Client: Which surface of the target does the binder cover? The target is a RelE/ParE family plasmid stabilization system protein from Lactobacillaceae, and the design is a 67-residue minibinder.

Target sequence: MTSEKYQIRFKGAAKQDITSLYNYLKQQFGSQVAHQKVNDLQDSISKLSNLSGLGRDASELSEVLTGYHYLHLTKNTVFYQILSNESRVEILRIYSNRMDVLEHLLSDFTDYDHNE

Starting binder: VSGVNFADLTEKEMYANDRAAALDLAGDAAELISKSRSERERRRLRRFRDVFQRDAAEYERRFLAAQ

The two are predicted to dock like this:
């Protein structure tokens, strides 16, 4: 018996992360590149609908992240939660590997957005 | 780069990219250790480095197991 396909839901903070990423990429590379990169990111995240265990256990990074997972992508790290009873994956945050991941991890997991 | 079709990436190639990303994060954590002024922060950075290195090892195992 194969598992059902999981629904992907982006939480408000993750939606804001996508908007911030799009605006950054648009400023650096123009709107065509920004659309392409965000679409590629969203396609990569969509793999969690069939393979929600693809990522890593975030409790290894810190005990306050128990119950969460993260997925390494080429330029981003995606934090998510698996709600098995509801067949749903909730995307919590999408961080830039170079600028955001370590800064947020070091901030003792406060939900600050870094506006630069 | 015109003409590159990223839709042709194999499962093996994706895990290799994931491994490289994890190793980059581990290296970034290691670099910050030398710049940190707090022993508590250095201990946390060493944990992050070690976890990301273990992530890279897991991606390597998946790479080797993939067709």
């Amino acid at each position: 018996m194969t598992s059902e396909k999981y629904q992907i839901r982006f939480k408000g903070a993750a939606k804001q992360d996508i908007t911030s990423l799009y605006n950054y990429l648009k400023q650096q590379f123009g709107s065509q590149v920004a659309h392409q990169k965000v679409n590629d990111l969203q396609d990569s995240i969509s793999k969690l609908s069939n393979l929600s265990g693809l990522g890593r256990d975030a409790s290894e990074l810190s005990e306050v992240l128990t119950g969460y997972h993260y997925l390494h992508l080429t330029k981003n790290t995606v934090f998510y939660q698996i709600l098995s009873n509801e067949s749903r994956v909730e995307i919590l945050r999408i961080y830039s590997n170079r600028m955001d991941v370590l800064e947020h991890l070091l901030s003792d997991f406060t939900d600050y957005d870094h506006n630069e | 780069v015109s003409g590159v079709n990223f839709a042709d990436l194999t499962e093996k190639e994706m895990y290799a990219n994931d491994r490289a990303a994890a190793l980059d994060l581990a290296g970034d954590a290691a670099e910050l250790i030398s710049k940190s002024r707090s022993e508590r922060e250095r201990r946390r950075l060493r944990r992050f480095r070690d976890v990301f290195q273990r992530d890279a090892a897991e991606y390597e195992r998946r790479f080797l197991a993939a067709q």

Consultant: Its two helices cover a hydrophobic patch formed by the target's Leu61, Leu102, Leu105 and Leu106, along with neighbouring Tyr70 and His72 and the charged Arg56, Glu60 and Arg98. Every structure and every change in binding that I describe is a computational estimate rather than a measurement. Each mutant is built on, and compared with, the best design so far, which I call the template.

Client: Do D18N and A22S cost us anything in binding?

Consultant: No, they gain predicted binding, and both enter the template. Binder Asp18 only grazes target His72 and Leu73, whereas Asn18 hydrogen-bonds to the His72 backbone, plausibly because its amide can donate a hydrogen bond. Binder Ser22 touches His72 less than alanine does. Neither edit can take the credit alone.

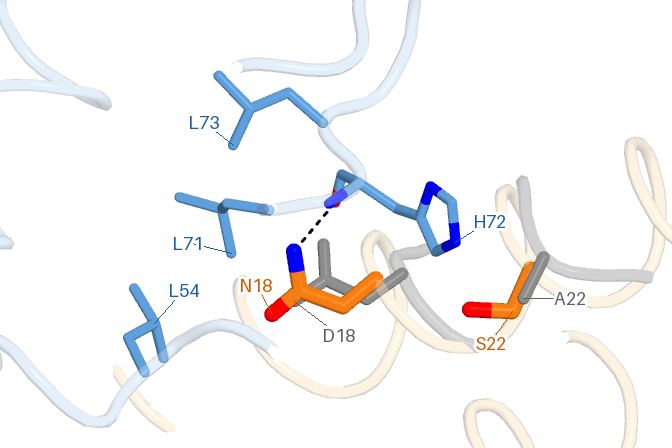
D18N and A22S, with old side chains in gray, new ones in orange, and target Leu54, Leu71, His72 and Leu73 in blue. These views use one predicted model apiece and draw its polar contacts as dashes; some don't hold up in repeat predictions, and the text doesn't count them.

Client: Does the mutant with L25S and D55E bind more tightly than the template?

Consultant: No, predicted binding is far weaker, and no reliable pose emerges. In the template, binder Leu25 rests against target His72, Asn97 and Val101, while binder Asp55 forms a salt bridge with target Arg56 and hydrogen bonds with Tyr70 and His72. Serine offers less packing surface, and glutamate may be too long for that network.

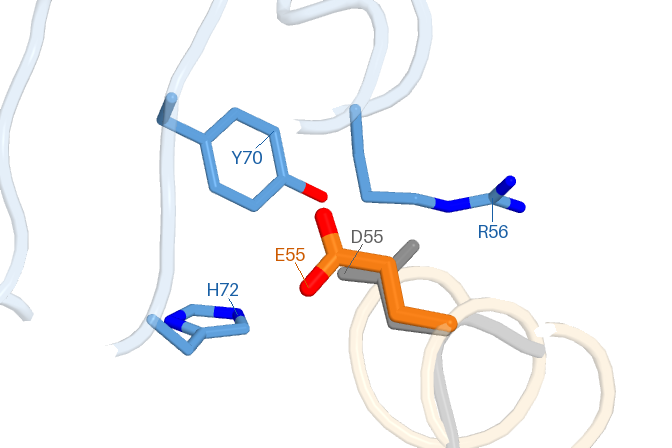
D55E laid onto the template's pose, beside target Arg56, Tyr70 and His72.

Client: Do F48I and R62Y make a stronger binder?

Consultant: No, it is predicted to be weaker. Binder Phe48 reaches target Leu61, Leu102, Leu105 and Leu106; the smaller isoleucine keeps only Leu61 and Leu105. Binder Tyr62 trades arginine's hydrogen bonds to the backbone of target Gly53 and Leu54 for bonding to Arg56. Either loss could matter.

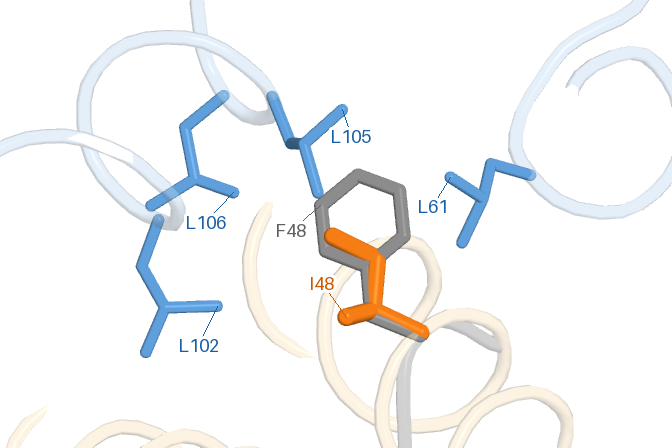
F48I among target Leu61, Leu102, Leu105 and Leu106.

Client: Up, down or flat: how do Y15F, R44N and L45E affect binding?

Consultant: Sharply down in the prediction, with no dependable pose. The template's Tyr15 lies against target Leu54, and its Arg44 and Leu45 against target Leu106. A charged glutamate beside that leucine is a plausible culprit, though it isn't tested alone.

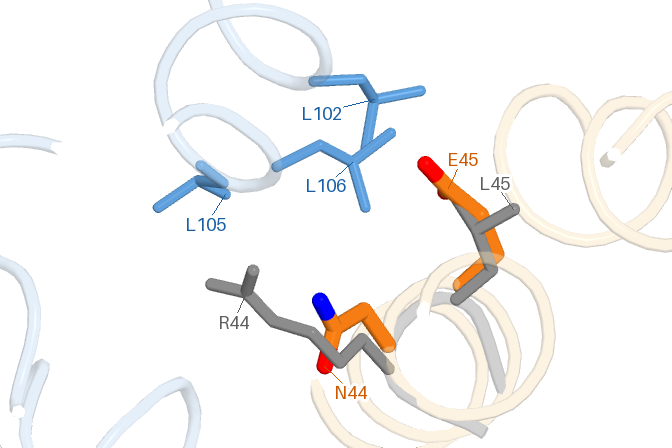
R44N and L45E laid onto the template's pose, near target Leu102, Leu105 and Leu106.

Client: Is there a binding cost to L25Y, R47P and R54I?

Consultant: Yes, a large predicted one, and the binder's placement becomes uncertain. Target Glu60 normally takes a backbone hydrogen bond from binder Arg47 and a salt bridge from binder Arg54, which neither replacement can supply. Proline may also disrupt the second helix, and tyrosine may crowd the space that binder Leu25 fills.

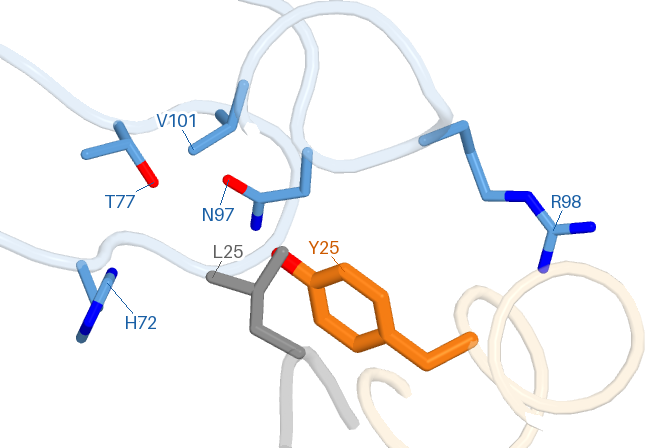
L25Y laid onto the template's pose, near target His72, Asn97, Arg98 and Val101.

Client: Is binding tighter with L25F, A29T and V51A?

Consultant: No, it is computed to be much weaker, without a trustworthy pose. The first two edits add bulk where the binder meets target Val101 and Leu102, and the third removes bulk against target Glu60 and Leu61. Both crowding and a gap are possible.

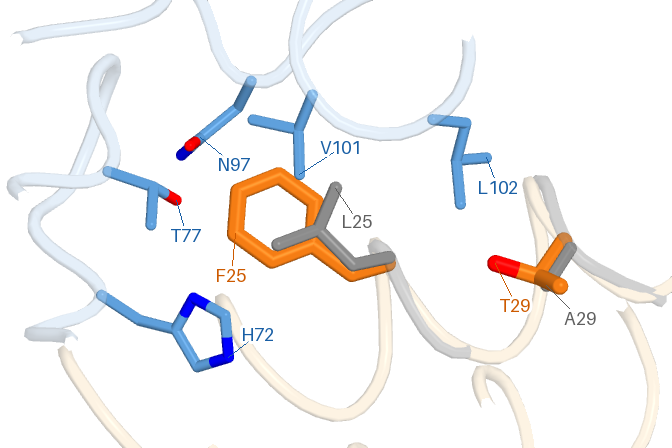
L25F and A29T laid onto the template's pose, near target His72, Val101 and Leu102.

Client: Is the mutant with R44Y and R62I a stronger binder?

Consultant: No, it is modelled as far weaker. Binder Arg44 hydrogen-bonds to the backbone of target Leu105 and Leu106, whereas tyrosine turns to Phe109 and Thr110. Binder Ile62 loses arginine's bonds to target Gly53 and Leu54 and finds no lasting partner. The new contacts apparently fail to compensate.

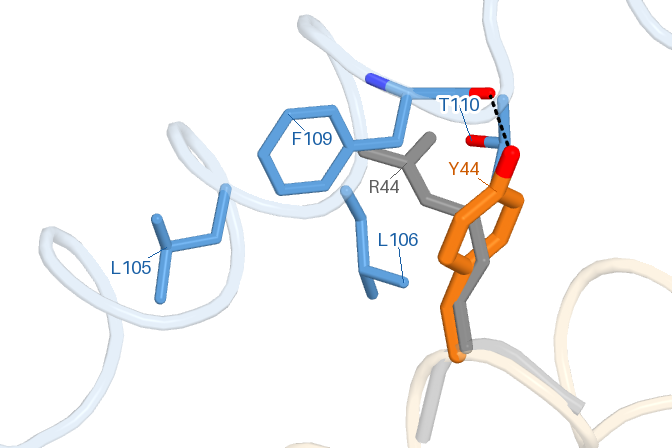
R44Y with target Leu105, Leu106, Phe109 and Thr110.

Client: Up, down or flat for D55Y with R62L?

Consultant: Far down, by prediction, and no convincing complex forms. Binder Tyr55 lacks aspartate's charge for target Arg56 and is probably too large beside Tyr70 and His72. The side chain of binder Leu62 cannot hydrogen-bond to the target backbone.

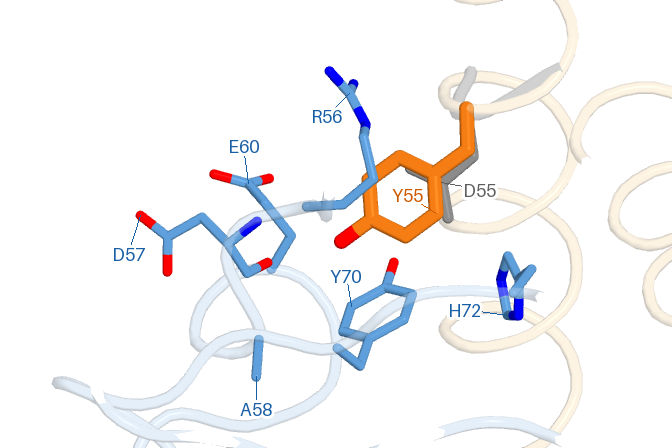
D55Y laid onto the template's pose, near target Arg56, Tyr70 and His72.

Client: Do we give up any binding with N18R, F52W and E58F?

Consultant: Yes, a heavy loss is predicted, and the pose is unresolved. In the template, Asn18 bonds to target His72, Phe52 sits against target Leu61 and His72, and Glu58 lies along target Arg56. Every replacement is bigger, so crowding is a reasonable guess.

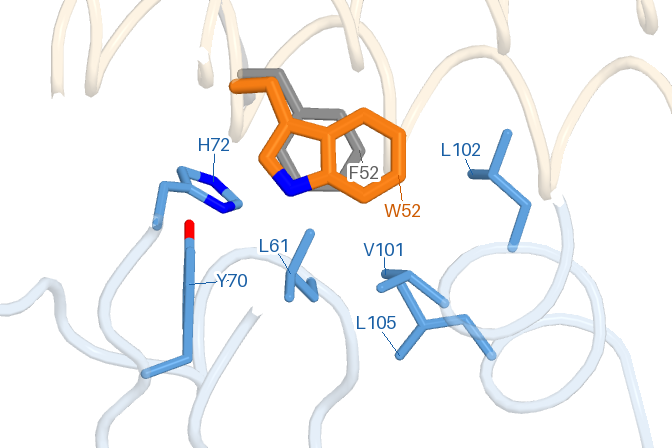
F52W laid onto the template's pose, among target Leu61, Tyr70, His72 and Leu105.

Client: Do N18Y, A21L and L45F tighten binding?

Consultant: No, expected binding is far weaker. These edits enlarge binder Asn18 and Ala21, both at target His72, and binder Leu45, at target Leu106. With no credible pose, I can't tell which is poorly tolerated.

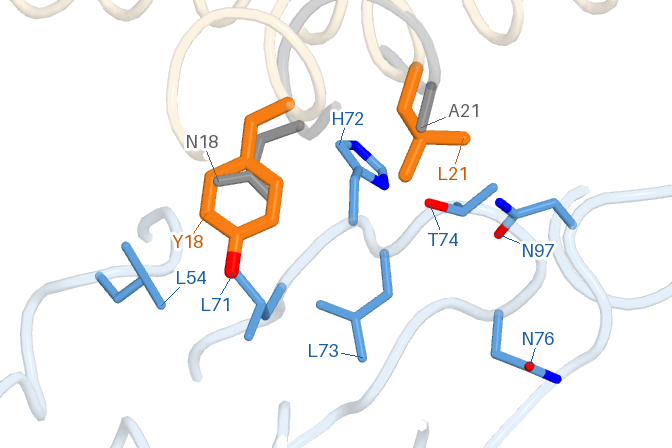
N18Y and A21L laid onto the template's pose, near target His72, Leu73 and Thr74.

Client: Do we get a stronger binder from N17L, E41I and R44I?

Consultant: No, a weaker one is predicted. Binder Leu17 gains packing against target Leu73, but binder Ile41 mostly loses glutamate's contact with target Leu106. Binder Ile44 still meets Leu106, without arginine's backbone hydrogen bonds. Extra hydrophobicity doesn't pay in this combination.

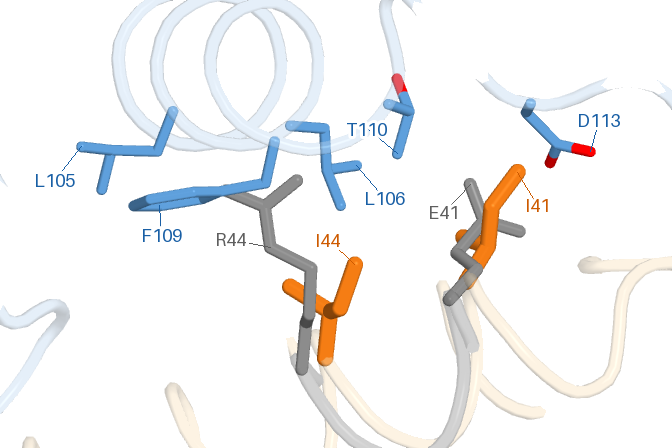
R44I and E41I near target Leu105, Leu106 and Asp113.

Client: Which way does binding go with N18H, R47E and F48Y?

Consultant: Steeply down in the model, with no settled pose. Binder Glu47 may repel target Glu60, binder Tyr48 brings a hydroxyl into the target's leucine patch, and binder His18 may not reproduce asparagine's backbone bond. Any of these could contribute.

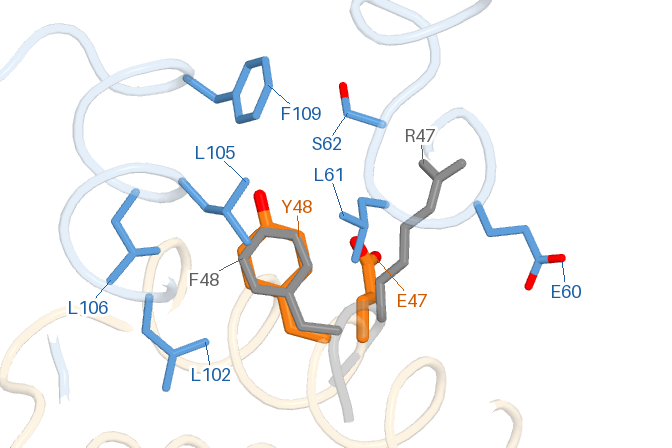
F48Y and R47E near target Glu60, Leu61, Leu102, Leu105 and Leu106.

Client: Does R44D cost us anything?

Consultant: No, predicted binding improves, and Asp44 joins the template. It only brushes target Leu106, giving up arginine's packing and backbone hydrogen bonds, so those appear dispensable. Far away, binder Asn5 gains hydrogen bonds to target Asp40 and Asp43. The local contacts don't explain the improvement.

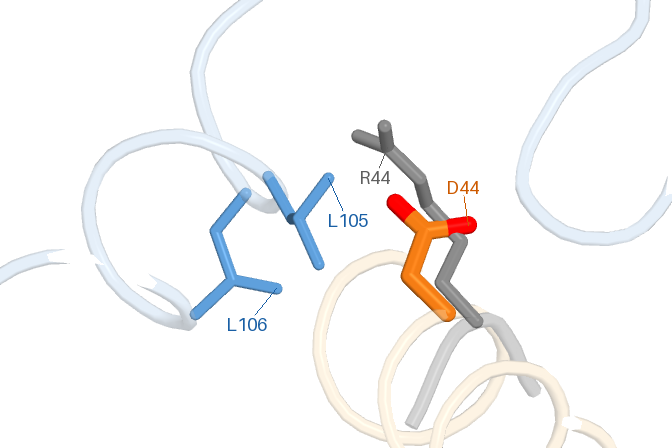
R44D beside target Leu105 and Leu106.

Client: Does the mutant with V1M, N5S and L25N bind more tightly than this template?

Consultant: No, computed binding is weaker. Binder Met1 loses valine's contact with target Phe29 and Lys37, and binder Ser5 loses the bonds to target Asp40 and Asp43. Binder Asn25 hydrogen-bonds to target His72 but gives up leucine's packing against Asn97 and Val101.

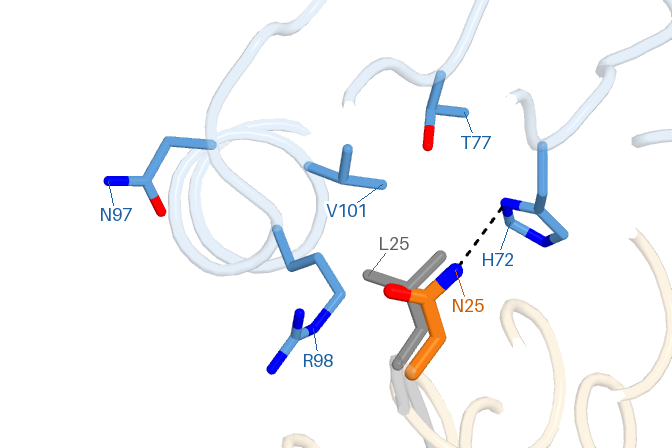
L25N near target His72, Asn97 and Val101.

Client: Is the V51S mutant a stronger binder?

Consultant: No, it is predicted to be far weaker. Binder Val51 nestles against target Glu60 and Leu61. Serine adds a hydrogen bond to the Glu60 backbone but loses Leu61, which suggests that nonpolar cover matters more here. Binder Asn5 also loses its distant contacts with target Asp40 and Asp43.

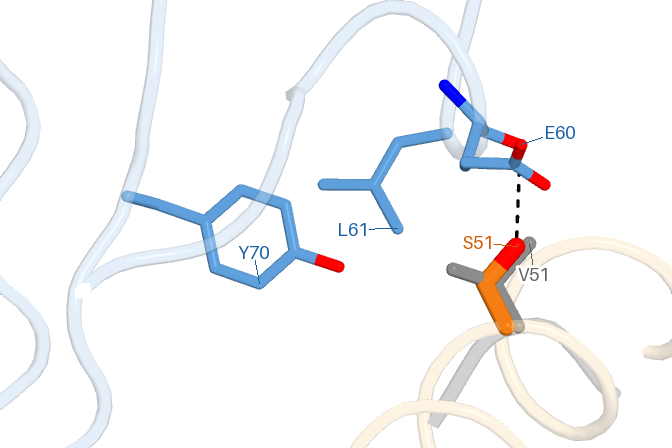
V51S with target Glu60, Leu61 and Tyr70.

Client: Up, down or flat for A29V?

Consultant: Down, by a large predicted margin. Alanine and valine at binder position 29 both touch target Leu102, and binder Asn5 again loses its hold. The local contacts leave this unexplained; perhaps branched valine fits the space or the helix poorly.

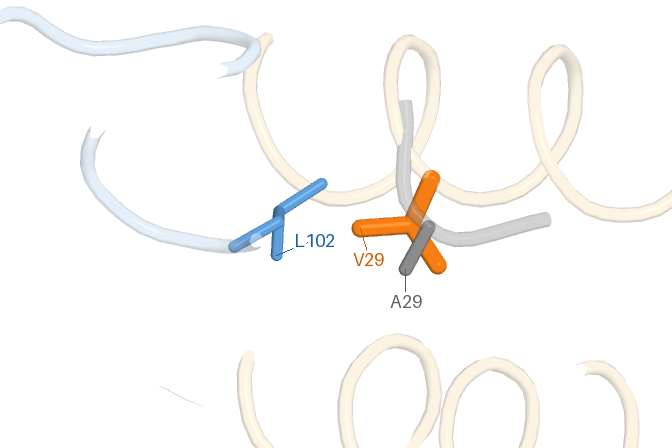
A29V against target Leu102.

Client: Do M14I, A21I and D24E cost any binding?

Consultant: No, a gain is predicted, and all three enter the template. Binder Asp24 has no stable partner, whereas the longer glutamate reaches target Arg98 for a salt bridge. Binder Ile21 keeps alanine's contact with target His72, and binder position 14 moves from target Lys47 and Leu51 to Leu54. Binder Asn17 also gains hydrogen bonds to the backbone of target His72 and Leu73. The salt bridge is an appealing explanation, but no edit is isolated.

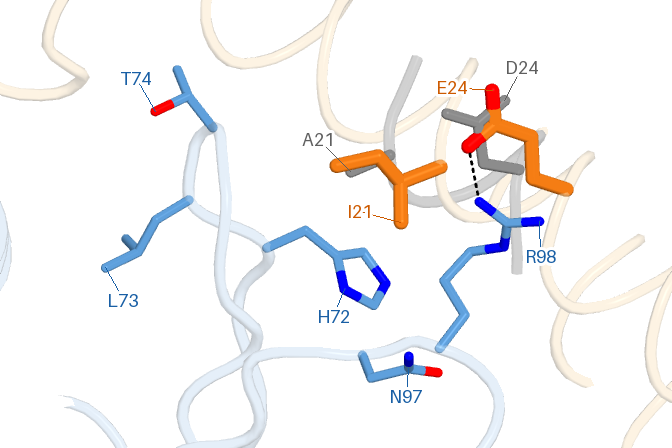
A21I and D24E near target His72, Leu73 and Arg98.

Client: Is binding tighter with L9I, L25K and R47S?

Consultant: No, it is modelled as much weaker. Binder Leu25 now rests against target Arg98 and Leu102. Lysine instead bonds to the backbone of target Asn97 and Arg98, leaving Leu102 and bringing a possibly unfavorable charge near that arginine. Binder Ser47 loses the backbone bond to target Leu61, and binder Ile9 loses a faint contact with target Thr74.

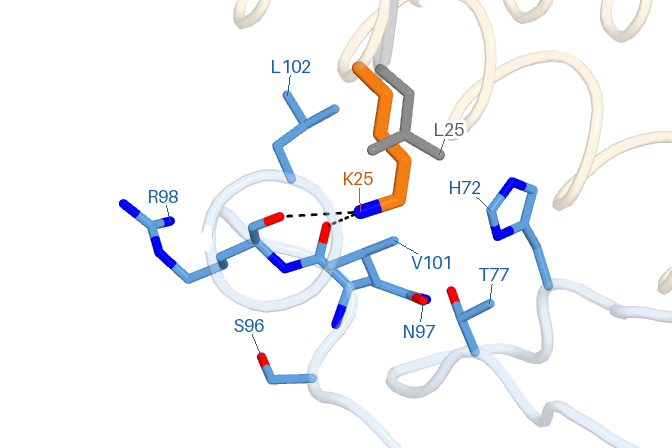
L25K near target Asn97, Arg98 and Leu102.

Client: Do Y15K, D28E and F48M make a stronger binder?

Consultant: No, predicted binding is weaker. Binder Lys15 scarcely reaches target Leu54, where tyrosine packs. Binder Glu28 keeps aspartate's charge yet loses the salt bridge to target Arg98, and binder Met48 holds target Leu105 and Leu106 but drops Leu61. The loss may be shared among them.

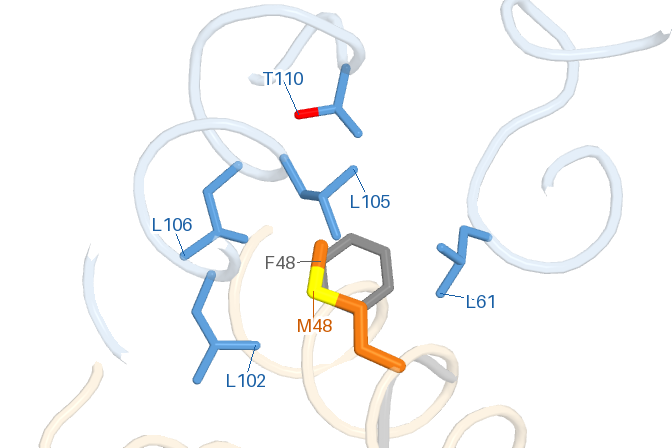
F48M among target Leu61, Leu102, Leu105 and Leu106.

Client: Which design comes out best overall?

Consultant: The template carrying M14I, D18N, A21I, A22S, D24E and R44D. It is predicted to bind far better than the starting design, with a confidently modelled interface.

Its sequence: VSGVNFADLTEKEIYANNRAISLELAGDAAELISKSRSERERRDLRRFRDVFQRDAAEYERRFLAAQ

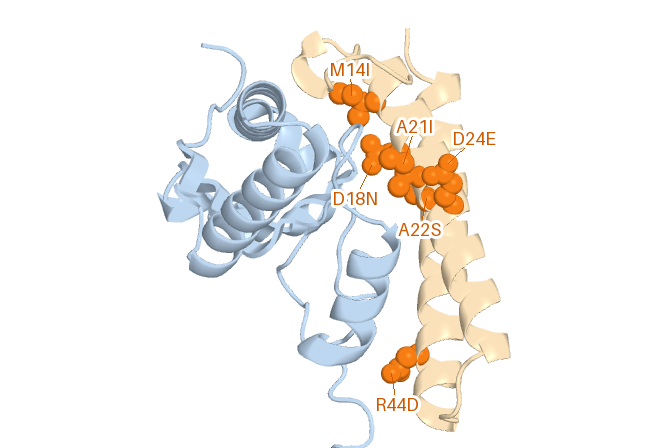
The whole final complex, with the target in pale blue, the binder in pale orange and side chains that differ from the start as orange spheres.

Client: So what does this target want from a binder?

Consultant: The predictions favor closely fitted nonpolar side chains over the target's leucine patch: binder Leu25, Leu45, Phe48, Val51 and Phe52, with a small alanine at 29. Single edits give the clearest evidence, supporting Val51 over serine, Ala29 over valine and, at the patch's edge, Asp44 over arginine. The rest is inferred from contacts and combined edits.

Around that patch, the predictions favor polar groups with suitable reach. Binder Asp55 pairs with target Arg56 and Tyr70, binder Glu24 and Asp28 with target Arg98, and binder Arg54 with target Glu60. Binder Asn17, Asn18, Arg47 and Arg62 supply hydrogen bonds to the target's backbone. Binder Ile14 and Tyr15 cover target Leu54, and binder Ile21 covers target His72.

They disfavor polar or charged replacements facing the leucines, extra bulk where packing is already close, and probably proline within a helix. Even a swap that keeps the charge deserves caution, since a longer side chain can reach a partner at one position and miss it at another.